Substitutions in a nanobody directed at biotin carboxyl carrier protein

The target is the biotin carboxyl carrier protein subunit of acetyl-CoA carboxylase from Actinomycetes, possibly a single domain of it.

Target sequence: MTAPMQGTVVKVAVEEGQQVSSGDLIAVLEAMKMENPVTAHKDGTITGLAVEPGAAVTQGTVLAEIKD

Starting nanobody: QVQLVESGGGSVQAGGSLRLSCAASGNTDSIKIMGWFRQGPGKEREGVASIITSDGSTYYTDSVKGRFTISQDNAKNTIYLQMNSLKPEDTAMYFCAGDEYDLSFRQLNRIWDYWGRGTQVTVSS

Computed backbone of the complex, before any changes:
Amino acid sequence: MTAPMQGTVVKVAVEEGQQVSSGDLIAVLEAMKMENPVTAHKDGTITGLAVEPGAAVTQGTVLAEIKD
Amino acid sequence: QVQLVESGGGSVQAGGSLRLSCAASGNTDSIKIMGWFRQGPGKEREGVASIITSDGSTYYTDSVKGRFTISQDNAKNTIYLQMNSLKPEDTAMYFCAGDEYDLSFRQLNRIWDYWGRGTQVTVSS
Repeated sequence: MTAPMQGTVVKVAVEEGQQVSSGDLIAVLEAMKMENPVTAHKDGTITGLAVEPGAAVTQGTVLAEIKD
Repeated sequence: QVQLVESGGGSVQAGGSLRLSCAASGNTDSIKIMGWFRQGPGKEREGVASIITSDGSTYYTDSVKGRFTISQDNAKNTIYLQMNSLKPEDTAMYFCAGDEYDLSFRQLNRIWDYWGRGTQVTVSS
């Protein structure tokens, strides 16, 4: 799961090791004065959660992985 | 900036009903979703129901479907939980929660920003 654009993380909605389903909210980014939700693309377990609220990211920054 | 205060808890016999209320105050326009959670003795806190404040869409965990109803009164910034056909297993501290992000309102097990202090519900057999 990577950031789709440059921005700032304003919410992290999950914890390391948490189970998620496809469509679950992972994080919210603020970019260009708009809030952009980032959702899980598949079911699985959150691993490598790499961001906290307030973090600056660029396009392609890894936010977390989803492990089957 | 947001305060949530629950009320309506109490003791009731199995098969009975209770109605919980949660009044929101402060910067309530920022709240897009509200919900109810509960924590029973020796258990982890679990989600019960959620409601999107703008359109009233609701979601319920399976264990309460058909028995519990979440509703809102936007003029009073208040949500309710009508609990019918109560069972001893429903005994818990019930918490109101709120958040600014309403995406995935069926995802109760996410991080919520605002929490009340809880109201006790006790169901005796």

The target site comprises strand residues Val10 to Val12, Gln18, Gln19, Val28, Glu35 to Pro37 and Thr39, and loop residues Ala13 to Glu15 and Gly23 to Leu25. Nothing here has been made or assayed; all structures and binding effects are computed. Each mutant derives from the incumbent, the best design so far, and is compared with it. Substitutions are in the binder's CDR3 loop unless noted, and numbering is sequential along each chain.

The first mutant has arginine in place of Glu100, which has no assignable contacts because the starting design cannot be docked reliably. If the binder takes on this substitution, its predicted engagement with the target is enhanced, and the mutant becomes the incumbent. Arg100 hydrogen-bonds to the backbone of target Val10 but lies near the like-charged Lys11, so removing glutamate may matter as much as adding arginine.

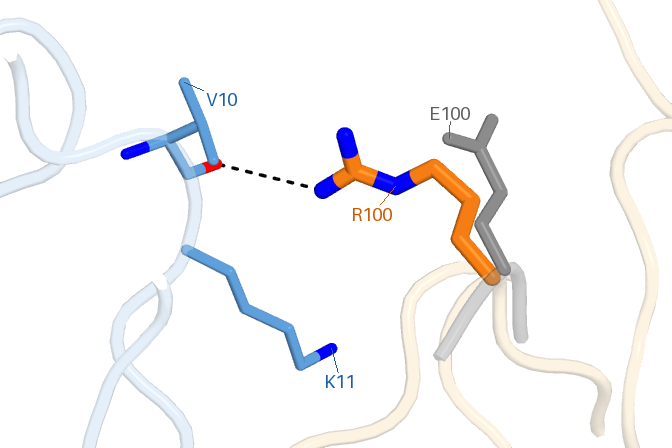
Arginine in place of Glu100 near target Val10 and Lys11, with the old side chain gray, the new one orange and target residues blue. Throughout, dashed lines are the polar contacts of just the one model drawn; the text counts only contacts that most of the models share.

The next mutant has glycine in place of Arg110, which rests on target Ala13, and glutamate in place of Ile111, which lies along Ala13 to Glu15 and hydrogen-bonds through its backbone to Lys11 and Ala13. With both, the binder is expected to bind far less avidly. No dependable pose remains. Glycine may loosen the loop and glutamate may repel Glu15, but their effects cannot be separated.

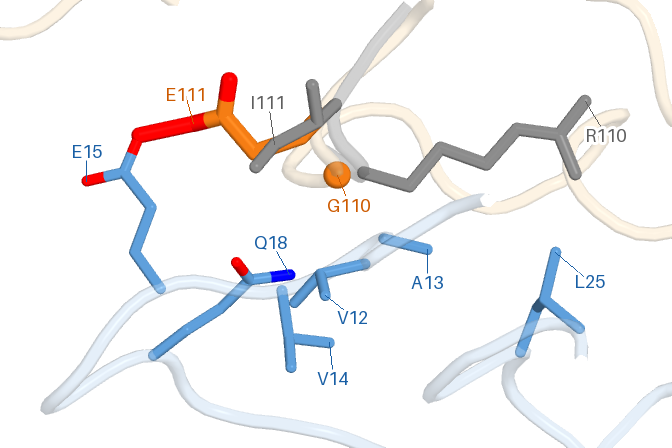
Glycine at 110 and glutamate at 111, with target Val12 to Glu15.

Methionine in place of Arg110 changes that neighbor of target Ala13 alone. This mutant is a worse predicted binder than the incumbent. Met110 still touches Ala13, so the contacts do not explain the decline; the lost charge may contribute.

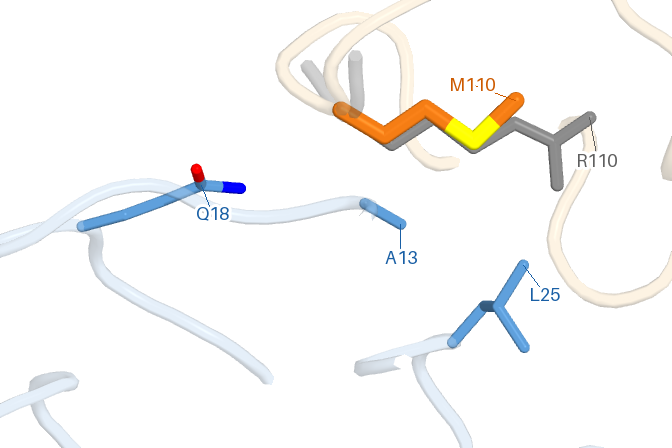
Methionine at 110, with target Ala13, Gln18 and Leu25.

Valine in place of Arg110 puts a short, branched residue at the same Ala13 contact. Carrying it, the binder is predicted to be much weaker. Its placement becomes uncertain, suggesting that this position prefers a long, flexible side chain.

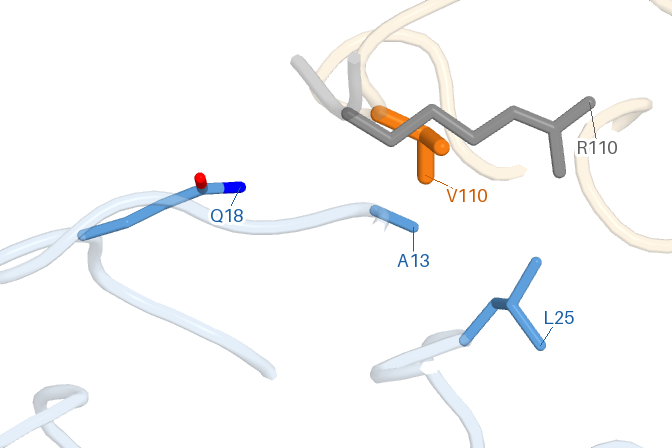
Valine at 110, with target Ala13, Gln18 and Leu25.

Aspartate in place of Ser104 is combined with proline in place of Asp113. The serine hydrogen-bonds to the backbone of target Gly23, and Asp113 forms a salt bridge with Lys11. If the binder takes on both, its modelled engagement is severely impaired. The complex is no longer well defined. Proline cannot form the salt bridge, and Asp104 would sit near the acidic target Asp24; either could be responsible.

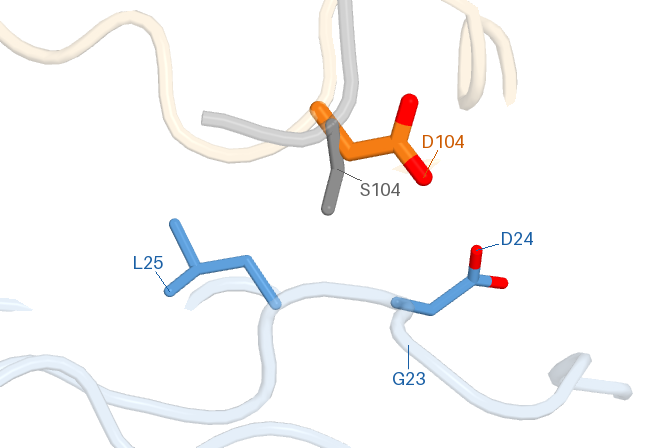
Aspartate at 104, overlaid on the earlier pose, with target Gly23, Asp24 and Leu25.

Phenylalanine in place of Leu103 enlarges a residue that leans on target Pro37. With it, the binder is expected to bind more avidly, and the substitution is carried forward. Phe103 reaches Leu25 and Val28 as well as Pro37. Broader coverage of this hydrophobic patch apparently outweighs a lost hydrogen bond between binder Tyr101 and target Glu35.

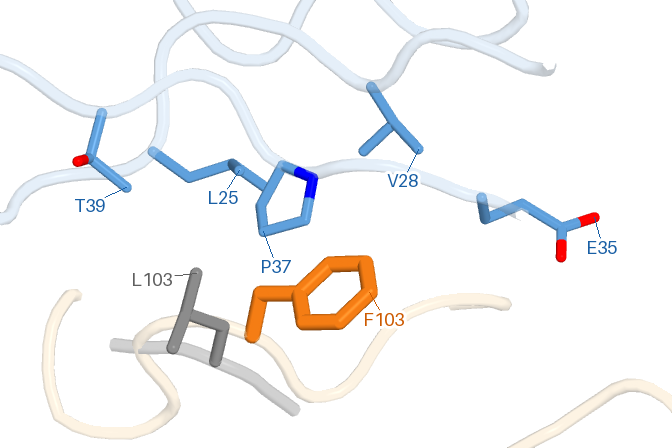
Phenylalanine at 103, with target Leu25, Val28, Glu35 and Pro37.

Serine in place of Asp99 alters another salt-bridge partner of target Lys11. The mutant is a far worse predicted binder than the incumbent. It finds no settled orientation, probably because a short, neutral side chain cannot pair with the lysine's charge.

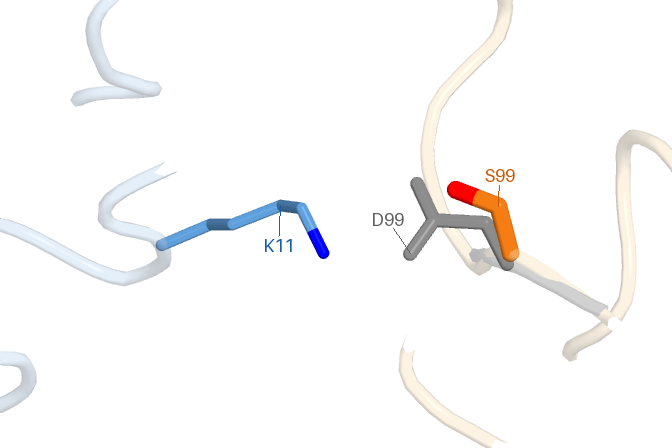
Serine at 99, overlaid on the earlier pose, with target Lys11.

Another mutant has glutamate in place of Asp99, the Lys11 partner, and arginine in place of Ile52, a CDR2 residue with no consistent target contact. Carrying these, the binder is predicted to be stronger, and both are retained. Glu99 keeps the salt bridge and also lies against Lys11, while Arg52 makes no lasting contact. Binder Phe103 gains contact with Glu35, and Arg110 leaves Ala13. The longer acid is a plausible cause, although neither substitution is tested alone.

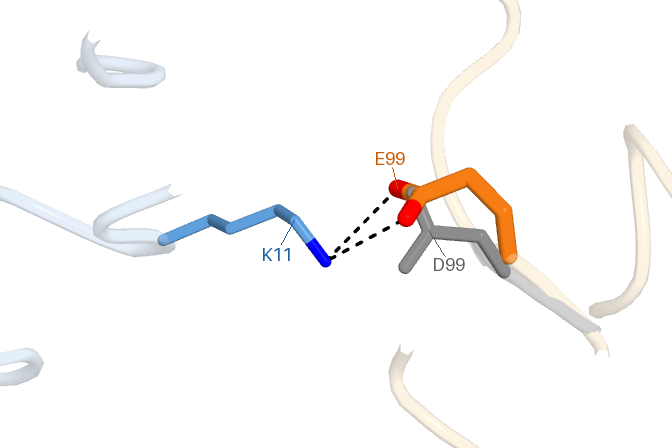
Glutamate at 99, with target Lys11.

Leucine in place of Arg100, which now only grazes target Val10 and Lys11, accompanies asparagine in place of Asp113, which is salt-bridged to Lys11. If the binder takes on this pair, its predicted engagement is roughly preserved, and the incumbent stands. Leu100 has no persistent contact, and Asn113 hydrogen-bonds to Lys11. A neutral polar partner may suffice at 113, at least when the positive charge at 100 is also removed.

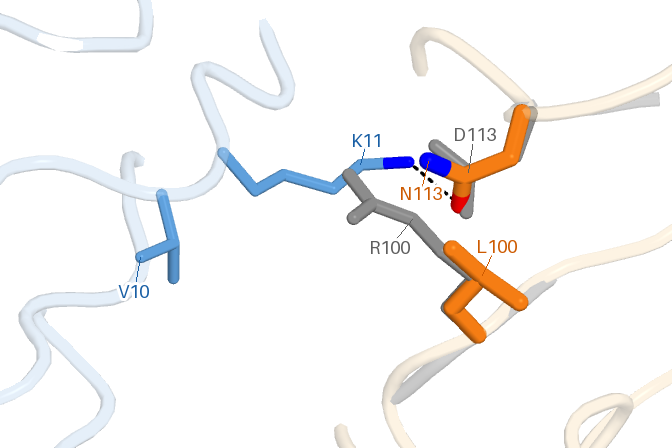
Leucine at 100 and asparagine at 113, with target Val10 and Lys11.

Lysine in place of Asn109 changes a residue whose backbone hydrogen-bonds to target Gln18. With lysine, the binder is expected to bind less avidly. That bond survives, but binder Tyr101 loses contact with Val10, so the longer side chain may shift the loop.

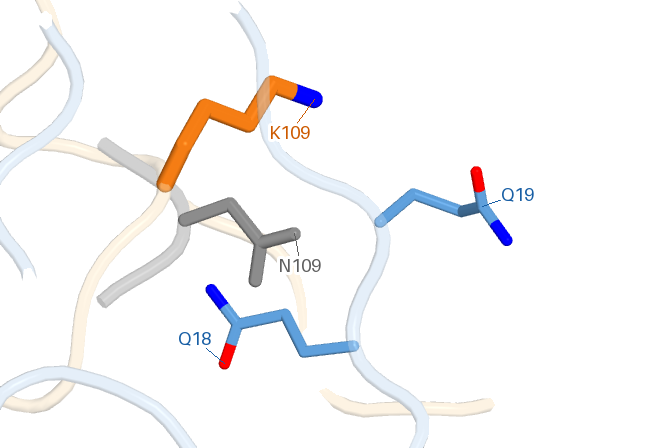
Lysine at 109, with target Gln18 and Gln19.

Isoleucine in place of Phe103 is paired with histidine in place of Gln107. The phenylalanine covers target Leu25, Val28, Glu35 and Pro37; the glutamine sits against Asp24 and Leu25 and hydrogen-bonds to the Leu25 backbone. This mutant is a much worse predicted binder. Ile103 retains only Pro37, and His107 disengages. Binder Tyr101 regains its Glu35 bond, but Glu99, Tyr101 and Ile111 each lose some packing. Both substitutions probably contribute.

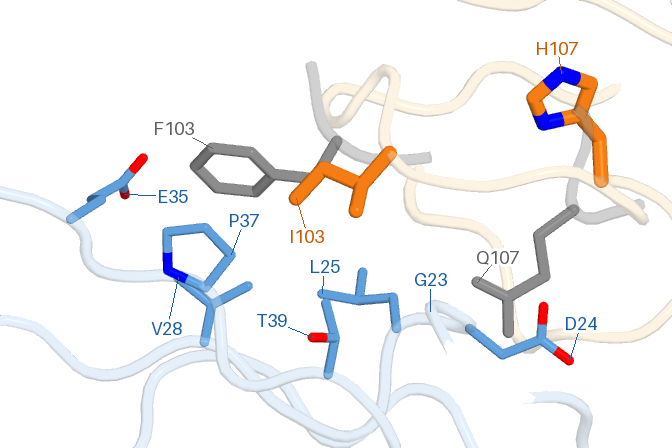
Isoleucine at 103 and histidine at 107, with target Asp24, Leu25, Val28 and Pro37.

Tryptophan in place of Phe103, on that same patch, comes with glutamine in place of Asn109, the partner of target Gln18. Carrying both, the binder is predicted to be far weaker. Trp103 covers Val28, Glu35 and Pro37 but not Leu25. Gln109 loses the Gln18 bond and merely brushes Ala13 and Leu25, while binder Gln107 releases Leu25 and Tyr101 leaves Val10. New links from Tyr101 to Glu35 and Arg110 to Glu15 evidently do not compensate.

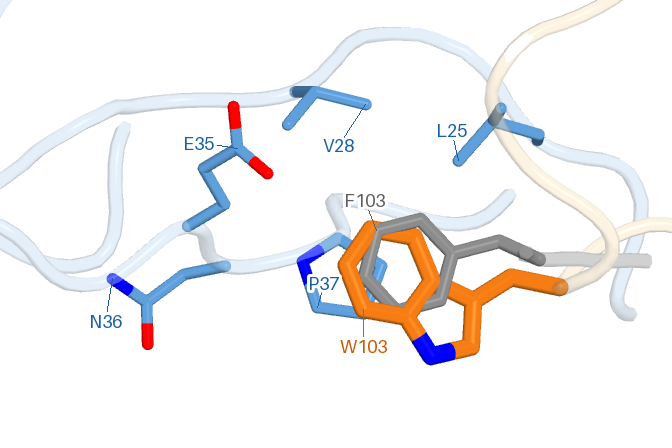
Tryptophan at 103, with target Leu25, Val28, Glu35 and Pro37.

Tyrosine in place of Ile111 modifies the residue lying along target Ala13 to Glu15, with backbone bonds to Lys11 and Ala13. If the binder takes it on, modelled engagement is greatly impaired. Tyr111 keeps the packing and the Lys11 bond and adds a hydrogen bond to Glu15, but the Ala13 backbone bond disappears. The bulky ring probably disturbs the pairing of the main chains.

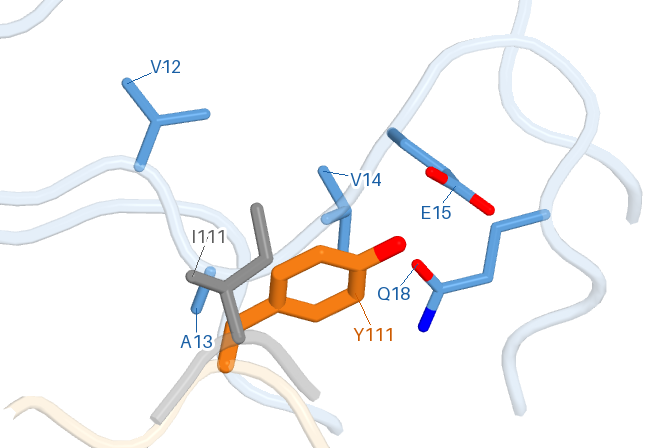
Tyrosine at 111, with target Val12 to Glu15.

Tryptophan in place of Phe103, which touches target Leu25, Val28, Glu35 and Pro37, is next introduced alone. With it, the binder is expected to bind more avidly, and this mutant becomes the incumbent. Trp103 gives up Leu25, but binder Ser104 now contacts Asp24 and bonds to the Leu25 backbone, and Tyr101 bonds to Glu35. Packing of Glu99 on Lys11 and Tyr101 on Val10 is lost. The larger ring seems to seat the loop better, which implicates Gln109 in the earlier double mutant's decline.

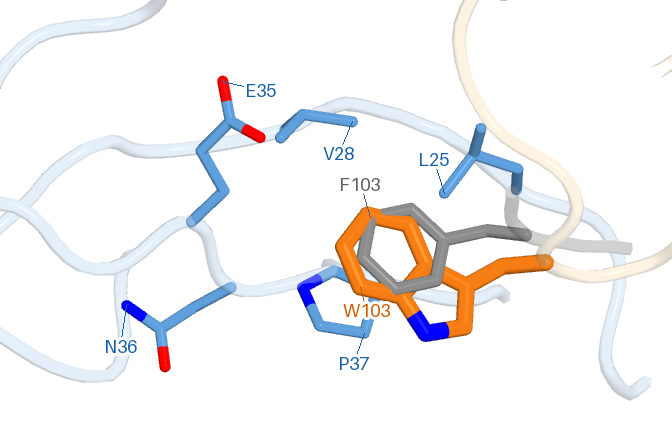
Tryptophan at 103 as a single substitution, with target Leu25, Val28, Glu35 and Pro37.

Arginine in place of Trp103 exchanges the ring covering target Val28, Glu35 and Pro37 for a charged chain. The mutant is a far worse predicted binder. Arg103 only skims Pro37 and Thr39, and binder Ser104 loses Asp24 and Leu25. Despite Glu35, this patch appears to need a broad nonpolar surface more than a complementary charge.

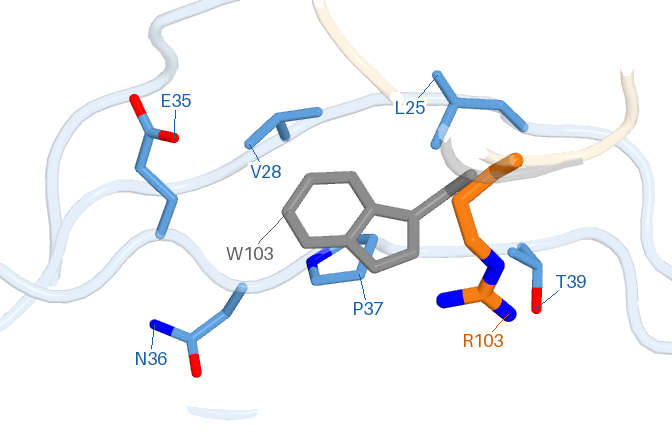
Arginine at 103, with target Val28, Glu35, Pro37 and Thr39.

Glycine in place of Asp113 removes a side chain salt-bridged to target Lys11. Carrying glycine, the binder is predicted to be much weaker. No reliable pose emerges. Unlike asparagine, glycine offers the lysine no polar side chain, and it may also make the loop too flexible.

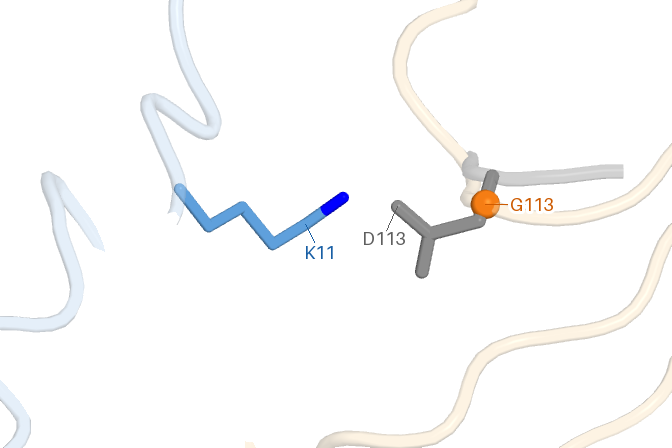
Glycine at 113, with target Lys11.

Phenylalanine in place of Gln107 alters the residue that touches target Asp24 and Leu25 and bonds to the latter's backbone. If the binder takes it on, predicted engagement is sharply impaired. The binder cannot be placed with confidence, plausibly because the ring is bulkier and lacks glutamine's hydrogen-bonding amide.

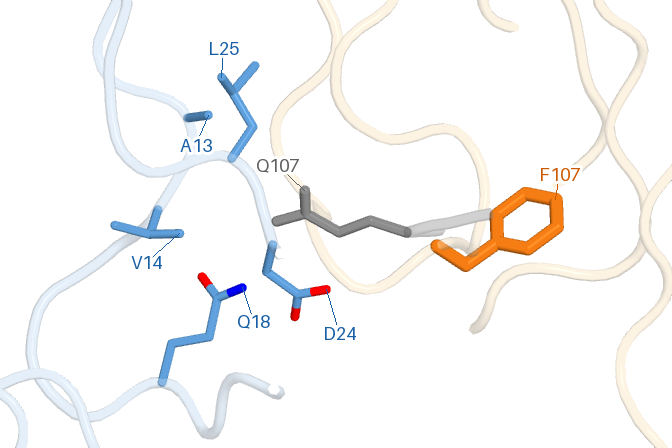
Phenylalanine at 107, overlaid on the earlier pose, with target Gln18, Asp24 and Leu25.

Glutamate in place of Arg100, near target Lys11, and leucine in place of Trp103, over Val28, Glu35 and Pro37, restore two starting residues. With both, the binder is expected to bind far less avidly. Glu100 makes no stable contact, and Leu103 keeps only Val28 and Pro37. Binder Tyr101 loses its Glu35 bond, Ser104 loses Gly23 and Asp24, and Arg110 approaches the like-charged Lys11, although Glu99 and Tyr101 recover some packing. Either reversal could account for the result.

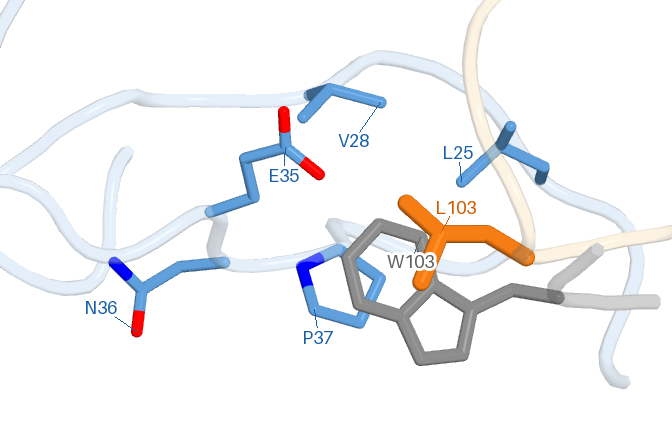
Leucine at 103, with target Val28, Glu35 and Pro37.

Valine in place of Ile111 shortens the residue that lies along target Ala13 to Glu15 and bonds to Lys11 and Ala13. This mutant is about as good a predicted binder as the incumbent, which stays. Val111 keeps all those contacts, suggesting that a compact, branched side chain is sufficient.

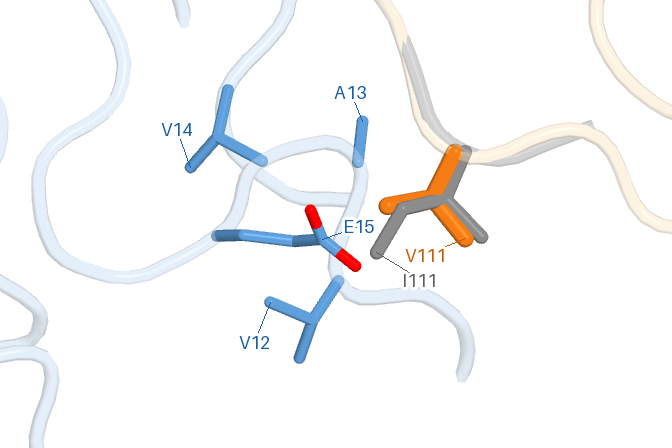
Valine at 111, with target Val12 to Glu15.

The best design overall carries Arg52, Glu99, Arg100 and Trp103. It is predicted to bind far better than the starting nanobody, through a confidently modelled interface.

Final sequence: QVQLVESGGGSVQAGGSLRLSCAASGNTDSIKIMGWFRQGPGKEREGVASIRTSDGSTYYTDSVKGRFTISQDNAKNTIYLQMNSLKPEDTAMYFCAGERYDWSFRQLNRIWDYWGRGTQVTVSS

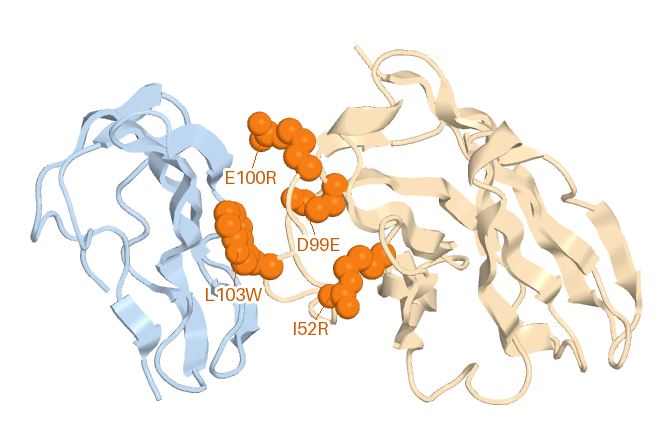
The final complex, with the target pale blue, the binder pale orange and side chains that differ from the start as orange spheres.

The predictions favor an interface carried by CDR3. Target Lys11 is best met by an acid at binder position 99 and by aspartate at 113, where asparagine is tolerated alongside Leu100. The patch formed by target Val28, Glu35 and Pro37 favors a large aromatic at 103, preferably tryptophan, with binder Tyr101 beside it. Binder Ser104, Gln107 and Asn109 supply hydrogen bonds around target Gly23 to Leu25 and Gln18, while isoleucine or valine at 111 preserves backbone pairing with Ala13. Arginine is preferred at 110, although its contacts do not show why.

The same predictions argue against glutamate at 100, serine at 99, glycine at 113, smaller or charged residues at 103, longer side chains at 109, and aromatic rings at 107 or 111.